Engineer: The target is a BTB domain-containing protein from Glomeraceae: MSVIQEIPAPYFVSLLHEEGSNYFNNKSHAFELKVEGLDRSFFVHLEYLTSQSTFFRDTLANVKEGDLVKIIVPSPETFEPIIEYLYFGNGDKWYDTMSPDNYNDVWENVQHLGLDEKARTICLAYYQNNLAIE

The starting nanobody, numbered sequentially, is: EVQLVESGGGLVQPGGSLTLSCAASGSTFSIYAMAWYRQAPGKKRELVAGIYRFGLTLYMDSVKGRFTISRDNAKNSVYLQMNSLRAEDTAVYYCAALRFTDSFTVKANWGQGTLVTVSS

A model of the two together, with the target as the first chain:
Amino acid sequence: MSVIQEIPAPYFVSLLHEEGSNYFNNKSHAFELKVEGLDRSFFVHLEYLTSQSTFFRDTLANVKEGDLVKIIVPSPETFEPIIEYLYFGNGDKWYDTMSPDNYNDVWENVQHLGLDEKARTICLAYYQNNLAIE
Amino acid sequence: EVQLVESGGGLVQPGGSLTLSCAASGSTFSIYAMAWYRQAPGKKRELVAGIYRFGLTLYMDSVKGRFTISRDNAKNSVYLQMNSLRAEDTAVYYCAALRFTDSFTVKANWGQGTLVTVSS
């Protein structure tokens, strides 16, 4: 007989981030993600995406290992740093990829992907430190 | 809803081995991340090992190198191979099926547990 409980997802996300270096850019246990507007693919691992993004949770519900999945995002050119962030949880490194010129593009990607509050807070910190005029 | 039944627990001497099995029914097994947790008397239930849908694995530090988690989606089963068992591994072991929610929480369906006793 099973009993259902809810466990906070950040615990599992932190375990994924601890292992990020073993899986980032590794084709093992991966599927191929093609982003329209980029000339390359990403080899990505399901739970790194679905645990931190409602868009990916919905889009990848039926994906199988080795599949090719094509997506459209608002800003292909600011997408790769987001993938790296999902693997390592390194908010400072992701923050350093933002600029006054690309911030709106990054934010549109964050909104489209439905990233969690931790990711949104990093973007808000960039905005408040660099773009807000008080 | 997924139903889980653990088996394979028992009494074993220190240094010995056991294989735990968890059979799933009642739902599509392949959509779940699976995990083994354990609970020793007087302690909180703790994660031992996890295996994601495509076979990515995670282990608590104290069992790395001794325990191996695996899954067989065709048989709707997950396994925990436990080697080099120690007295501190004595616990009730629970299988869990894990699913991430849109509110960034994890729902866990638990089995009833199987007792592992490591004693000389």

Analyst: Every structure and binding outcome here comes from computation rather than experiment.

Engineer: If the binder carried Phe54 to Tyr, in CDR2, would binding get stronger?

Analyst: The starting design has no reliable pose, so Phe54's contacts are unknown. Binding is predicted to weaken. The mutant has no reliable pose either, leaving the cost of the added hydroxyl unexplained.

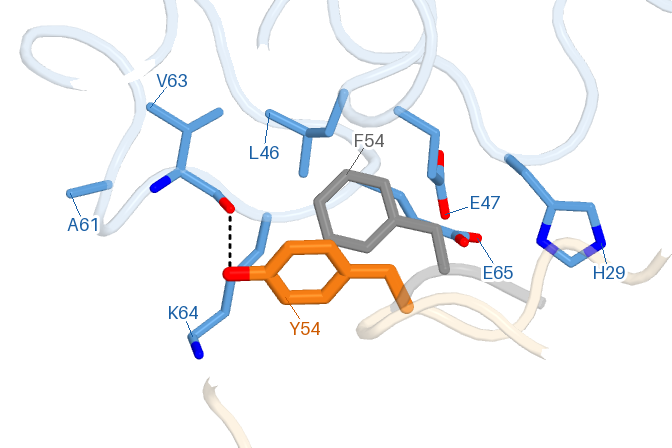
Binder Phe54 to Tyr with target His29, Leu46 and Val63, showing the old side chain in gray, the new in orange and target residues in blue. The close-ups each come from a single predicted structure, whose polar contacts are dashed; the discussion ignores those that don't recur across predictions.

Engineer: Is Phe54 to Gly likely to make the binder stickier?

Analyst: This removes the side chain altogether, and predicted binding is about the same. The placement remains uncertain, and the starting design stays the running best.

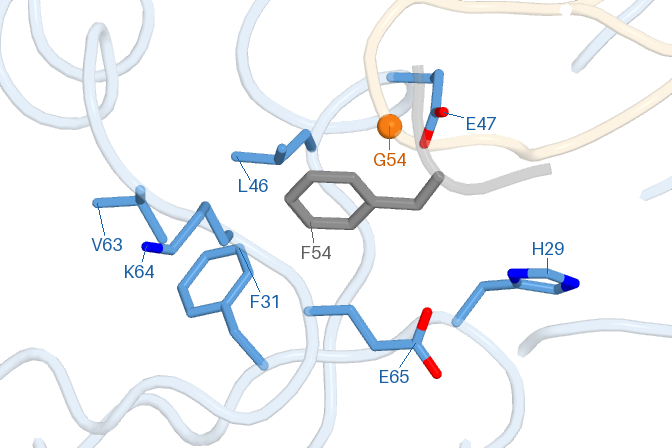
Binder Phe54 to Gly, with target His29, Phe31 and Leu46.

Engineer: How does Phe54 to Gln affect the favorability of binding?

Analyst: With a flexible amide replacing the ring, computed favorability goes down. No trustworthy contacts explain why.

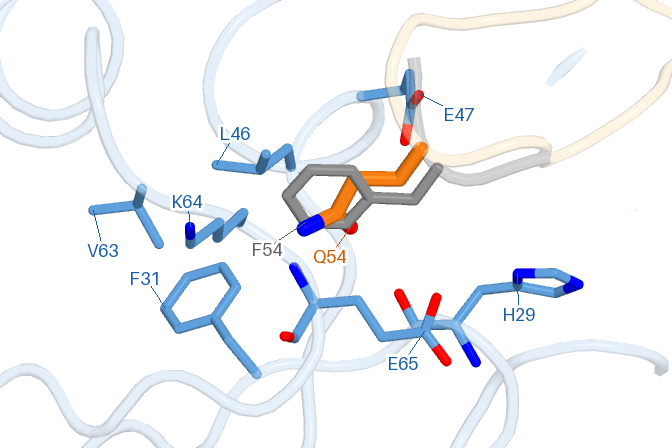
Binder Phe54 to Gln, with target His29, Leu46 and Glu47.

Engineer: Could the shorter amide, Phe54 to Asn, boost binding?

Analyst: No, it is predicted to reduce binding, again without a settled pose. Losing the ring seems an incomplete explanation, since Gly is tolerated and aromatic Tyr is not. Phe54 stays.

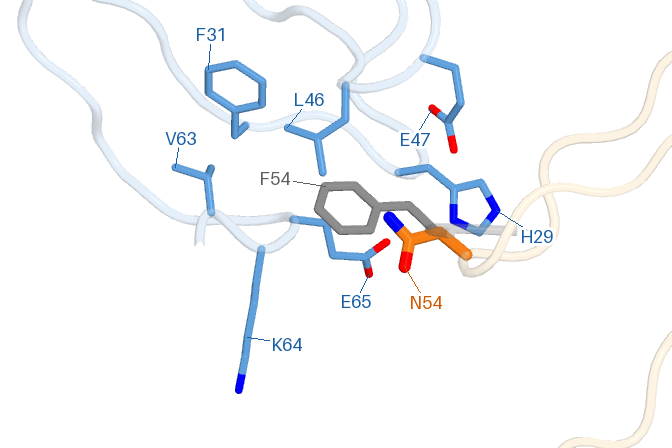
Binder Phe54 to Asn, with target His29, Leu46 and Val63.

Engineer: Is Asp102 to Leu, in CDR3, a gain-of-affinity substitution?

Analyst: Asp102 has no assignable partners in the starting design. Predicted affinity is essentially unchanged. Trading its charge for a hydrophobic group leaves the pose unresolved, and Asp102 stays.

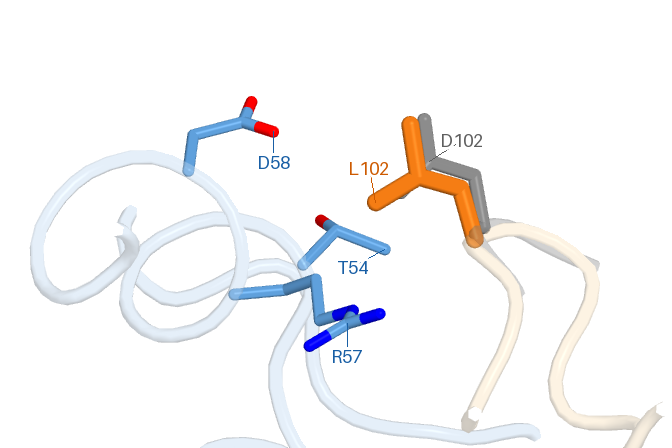
Binder Asp102 to Leu, with target Thr54, Arg57 and Asp58.

Engineer: What is the expected effect of Val106 to Tyr, also in CDR3?

Analyst: Val106's starting contacts are likewise unknown. The substitution is expected to have little effect. Tyr106 forms a backbone-to-backbone hydrogen bond with target Ile7 and rests against target Ala9 and Phe12, but these contacts bring no clear advantage, so it is not kept.

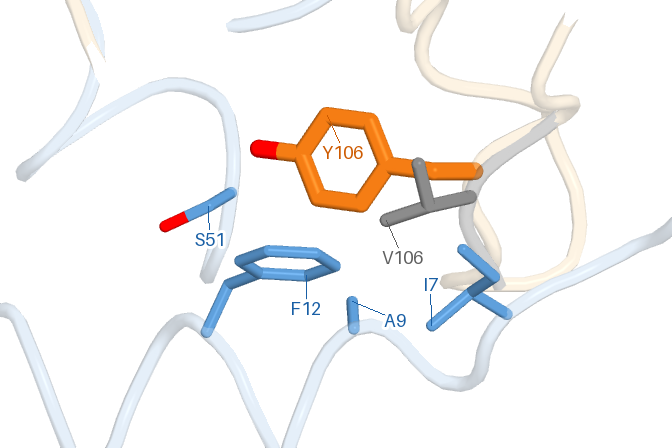
Binder Val106 to Tyr, with target Ile7, Ala9 and Phe12.

Engineer: Would binding get stronger with Tyr52 to Lys, in CDR2?

Analyst: Tyr52 cannot be placed reliably on the target in the starting design. Binding is predicted to weaken. A flexible, positive side chain replaces the ring, but the mutant's pose is too uncertain to supply a reason.

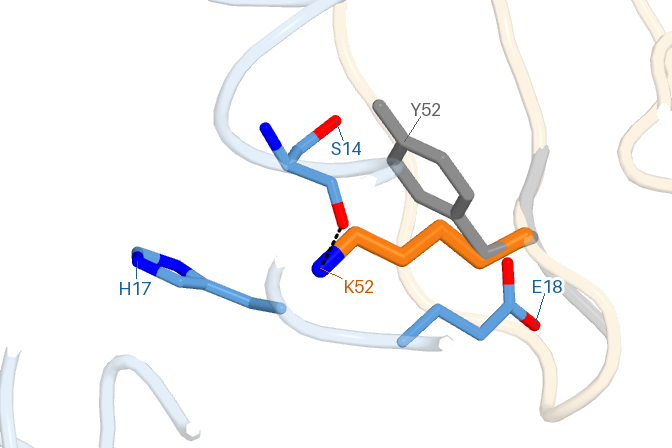
Binder Tyr52 to Lys, with the old binder overlaid on the new pose and target Ser14, His17 and Glu18.

Engineer: Are Phe54 to Arg in CDR2 and Ala108 to Ile in CDR3, together, likely to make it stickier?

Analyst: Neither original residue has dependable contacts. The mutant is predicted to be less sticky. Its pose is also doubtful, and neither substitution can be blamed separately. The starting design remains the running best.

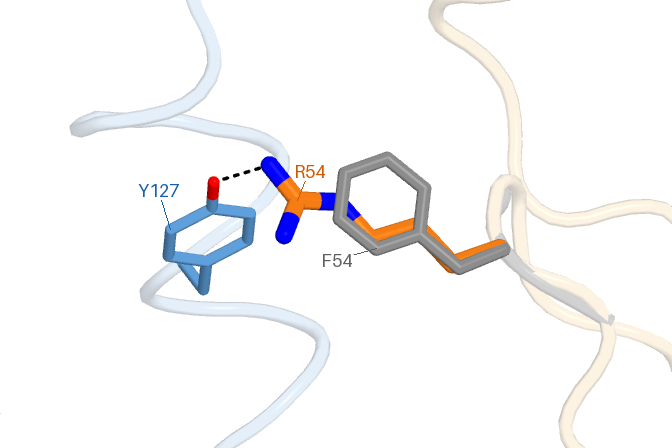
Binder Phe54 to Arg, with the old binder overlaid on the new pose and target Tyr127.

Engineer: How does Lys107 to Leu, in CDR3, affect the favorability of binding?

Analyst: Lys107's partners are undefined. Computed favorability goes up greatly, and this mutant becomes the running best. It has a defined pose, with Leu107 against target Glu6. Lysine might seem the natural partner for glutamate, but leucine can pack on its nonpolar stem, which may help CDR3 settle along the target's N-terminal strand. That contact alone hardly explains so large a gain.

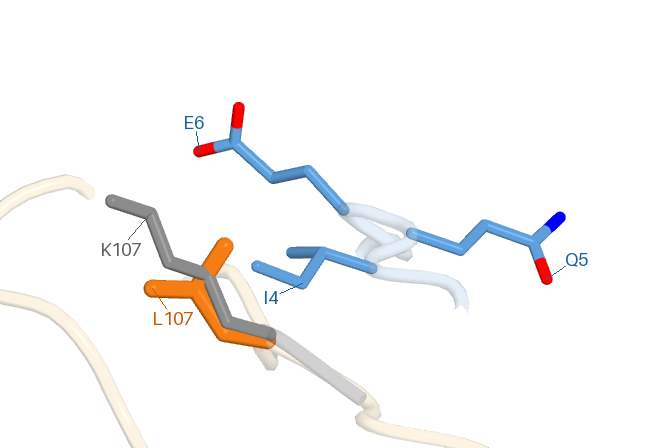
Binder Lys107 to Leu, with target Ile4, Gln5 and Glu6.

Engineer: With Leu107 kept, could Asn109 to Val, in CDR3, boost binding?

Analyst: Asn109 only grazes target Ser2, Val3 and Ile4. The substitution is predicted to boost binding and joins the running best. Val109 packs against target Ile4, plausibly because a nonpolar, strand-favoring residue suits that neighbor better than an amide. Elsewhere, the backbone of binder Leu4 gains a hydrogen bond to target Ser2, while binder Asp102 loses its packing against target Thr54.

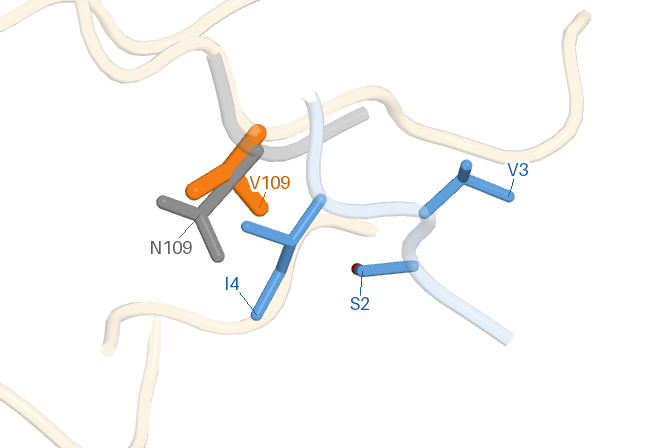
Binder Asn109 to Val, with target Ser2, Val3 and Ile4.

Engineer: Do Tyr52 to Leu and Thr57 to Pro, together in CDR2, give a gain of affinity?

Analyst: Tyr52 lies against target Leu16 and Glu47, and Thr57's backbone hydrogen-bonds to target Tyr23. Predicted affinity improves greatly, so both substitutions enter the running best.

Leu52 keeps tyrosine's partners and adds target Phe12 and Tyr48, while Pro57 retains the backbone bond. Binder Ala33 now meets target Glu47, and binder Tyr37 touches target Ala9 and hydrogen-bonds to its backbone. Binder Arg53 loses a hydrogen bond to target Ala61, and binder Phe100 and Phe104 lose contacts with Ala9. Leucine may fit this largely hydrophobic patch better, and proline may stiffen the loop, but their contributions cannot be separated.

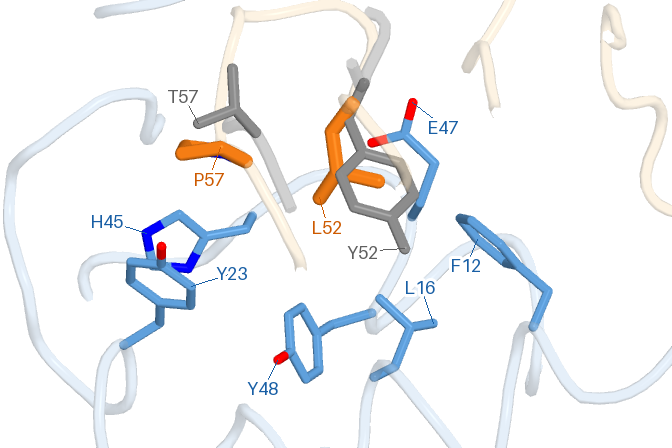
Binder Tyr52 to Leu and Thr57 to Pro, with target Phe12, Leu16, Tyr23, Glu47 and Tyr48.

Engineer: What is the expected effect of Gly55 to Ala, in CDR2?

Analyst: Gly55 just brushes target His29. The substitution is expected to diminish binding and is dropped. Ala55 makes no closer contact. Hydrogen bonds form elsewhere, to target Ala61 and Glu6, but binder Ala33 and Tyr37 lose their contacts with target Glu47 and Ala9. The loop may need a backbone shape that glycine adopts more easily.

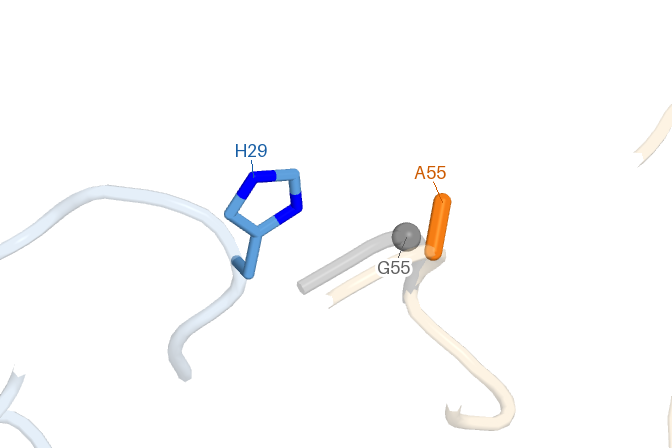
Binder Gly55 to Ala, with target His29.

Engineer: If the binder carried Ala108 to Arg, in CDR3, would binding get stronger?

Analyst: Ala108 pairs backbone to backbone with target Ile7. Binding is predicted to weaken, so alanine stays. Arg108 pairs with target Gln5 instead and makes a further hydrogen bond to it. Other CDR3 residues gain contacts with target Ala9 and Glu6, while the same Ala33 and Tyr37 contacts disappear. The long side chain may push the paired strands into a less favorable alignment.

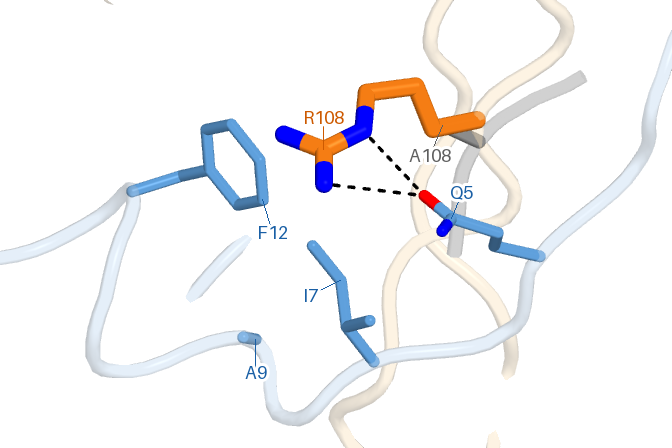
Binder Ala108 to Arg, with target Gln5, Ile7 and Ala9.

Engineer: Is Arg53 to Trp, in CDR2, likely to make the binder stickier?

Analyst: Arg53 rests on target Leu46 and Glu47, and its backbone hydrogen-bonds to Glu47. The mutant is predicted to be far less sticky and is set aside. Trp53 only skims Glu47, and those Ala33 and Tyr37 contacts go again, although CDR3 gains backbone bonds to target Ile7 and Ala9. A rigid, bulky ring probably fits poorly where flexible, positive arginine lies beside an acidic residue.

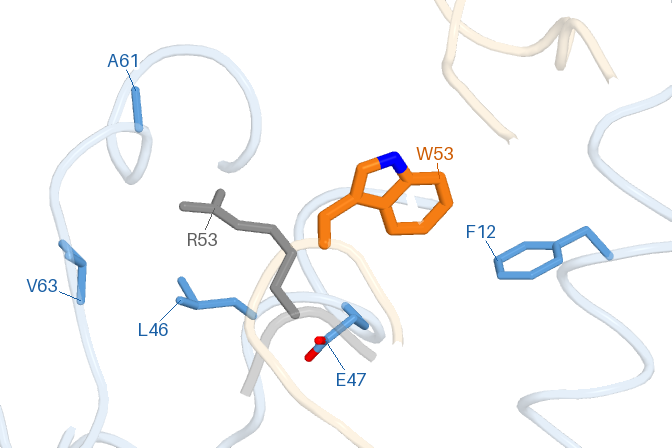
Binder Arg53 to Trp, with target Leu46, Glu47 and Ala61.

Engineer: Is Leu52 to Asp a gain-of-affinity substitution?

Analyst: This CDR2 leucine sits among target Phe12, Leu16, Glu47 and Tyr48. Predicted affinity falls sharply, so it stays. Asp52 touches Glu47 and makes a backbone hydrogen bond to it, but brings two negative charges together and gives up the hydrophobic contacts, both likely causes. New bonds from binder Arg53 to the backbone of target Leu60 and Ala61 do not compensate. Binder Tyr37 shifts from target Ala9 to Ile7, and binder Ala33 leaves Glu47.

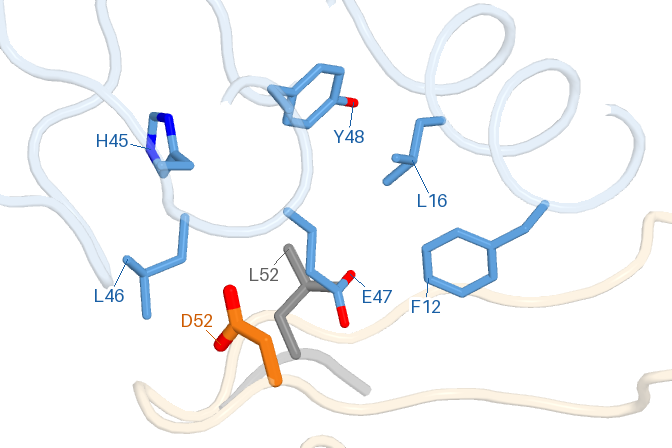
Binder Leu52 to Asp, with target Phe12, Leu16, Glu47 and Tyr48.

Engineer: Which design is best overall?

Analyst: The one combining Tyr52 to Leu, Thr57 to Pro, Lys107 to Leu and Asn109 to Val. Its interface is confidently modelled, and it is predicted to bind far better than the start. Its sequence is: EVQLVESGGGLVQPGGSLTLSCAASGSTFSIYAMAWYRQAPGKKRELVAGILRFGLPLYMDSVKGRFTISRDNAKNSVYLQMNSLRAEDTAVYYCAALRFTDSFTVLAVWGQGTLVTVSS

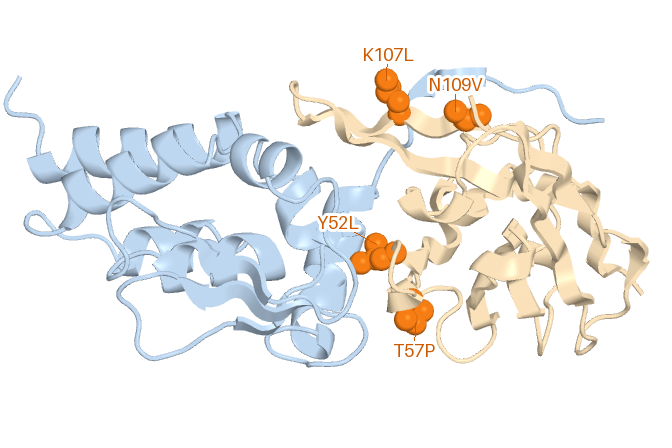
The whole final complex, with the target pale blue, the binder pale orange and side chains that differ from the start as orange spheres.

Engineer: What does this target want from a binder?

Analyst: The predictions favor a CDR3 lying along the target's N-terminal strand. Binder Val106 and Ala108 pair with the backbone of target Ala9 and Ile7, while nonpolar Leu107 and Val109 cover target Glu6 and Ile4. Binder Arg99 and Asp102 add salt bridges to target Glu6 and Arg57.

On the helical surface, they favor hydrophobic side chains: binder Leu47, Leu52, Leu58, Leu98 and Phe100 gather around target Phe12. In CDR2, Leu52 is favored together with Pro57, alongside flexible Arg53 and small Gly55. Binder Phe54 lies against target His29, Leu46 and Val63, though glycine does about as well in the starting design.

The predictions argue against Asp or Lys at binder position 52, Trp at 53, Tyr or amides at 54, Ala at 55 and Arg at 108. They favor preserving the overall fit, since several mutants gain hydrogen bonds and still lose predicted affinity.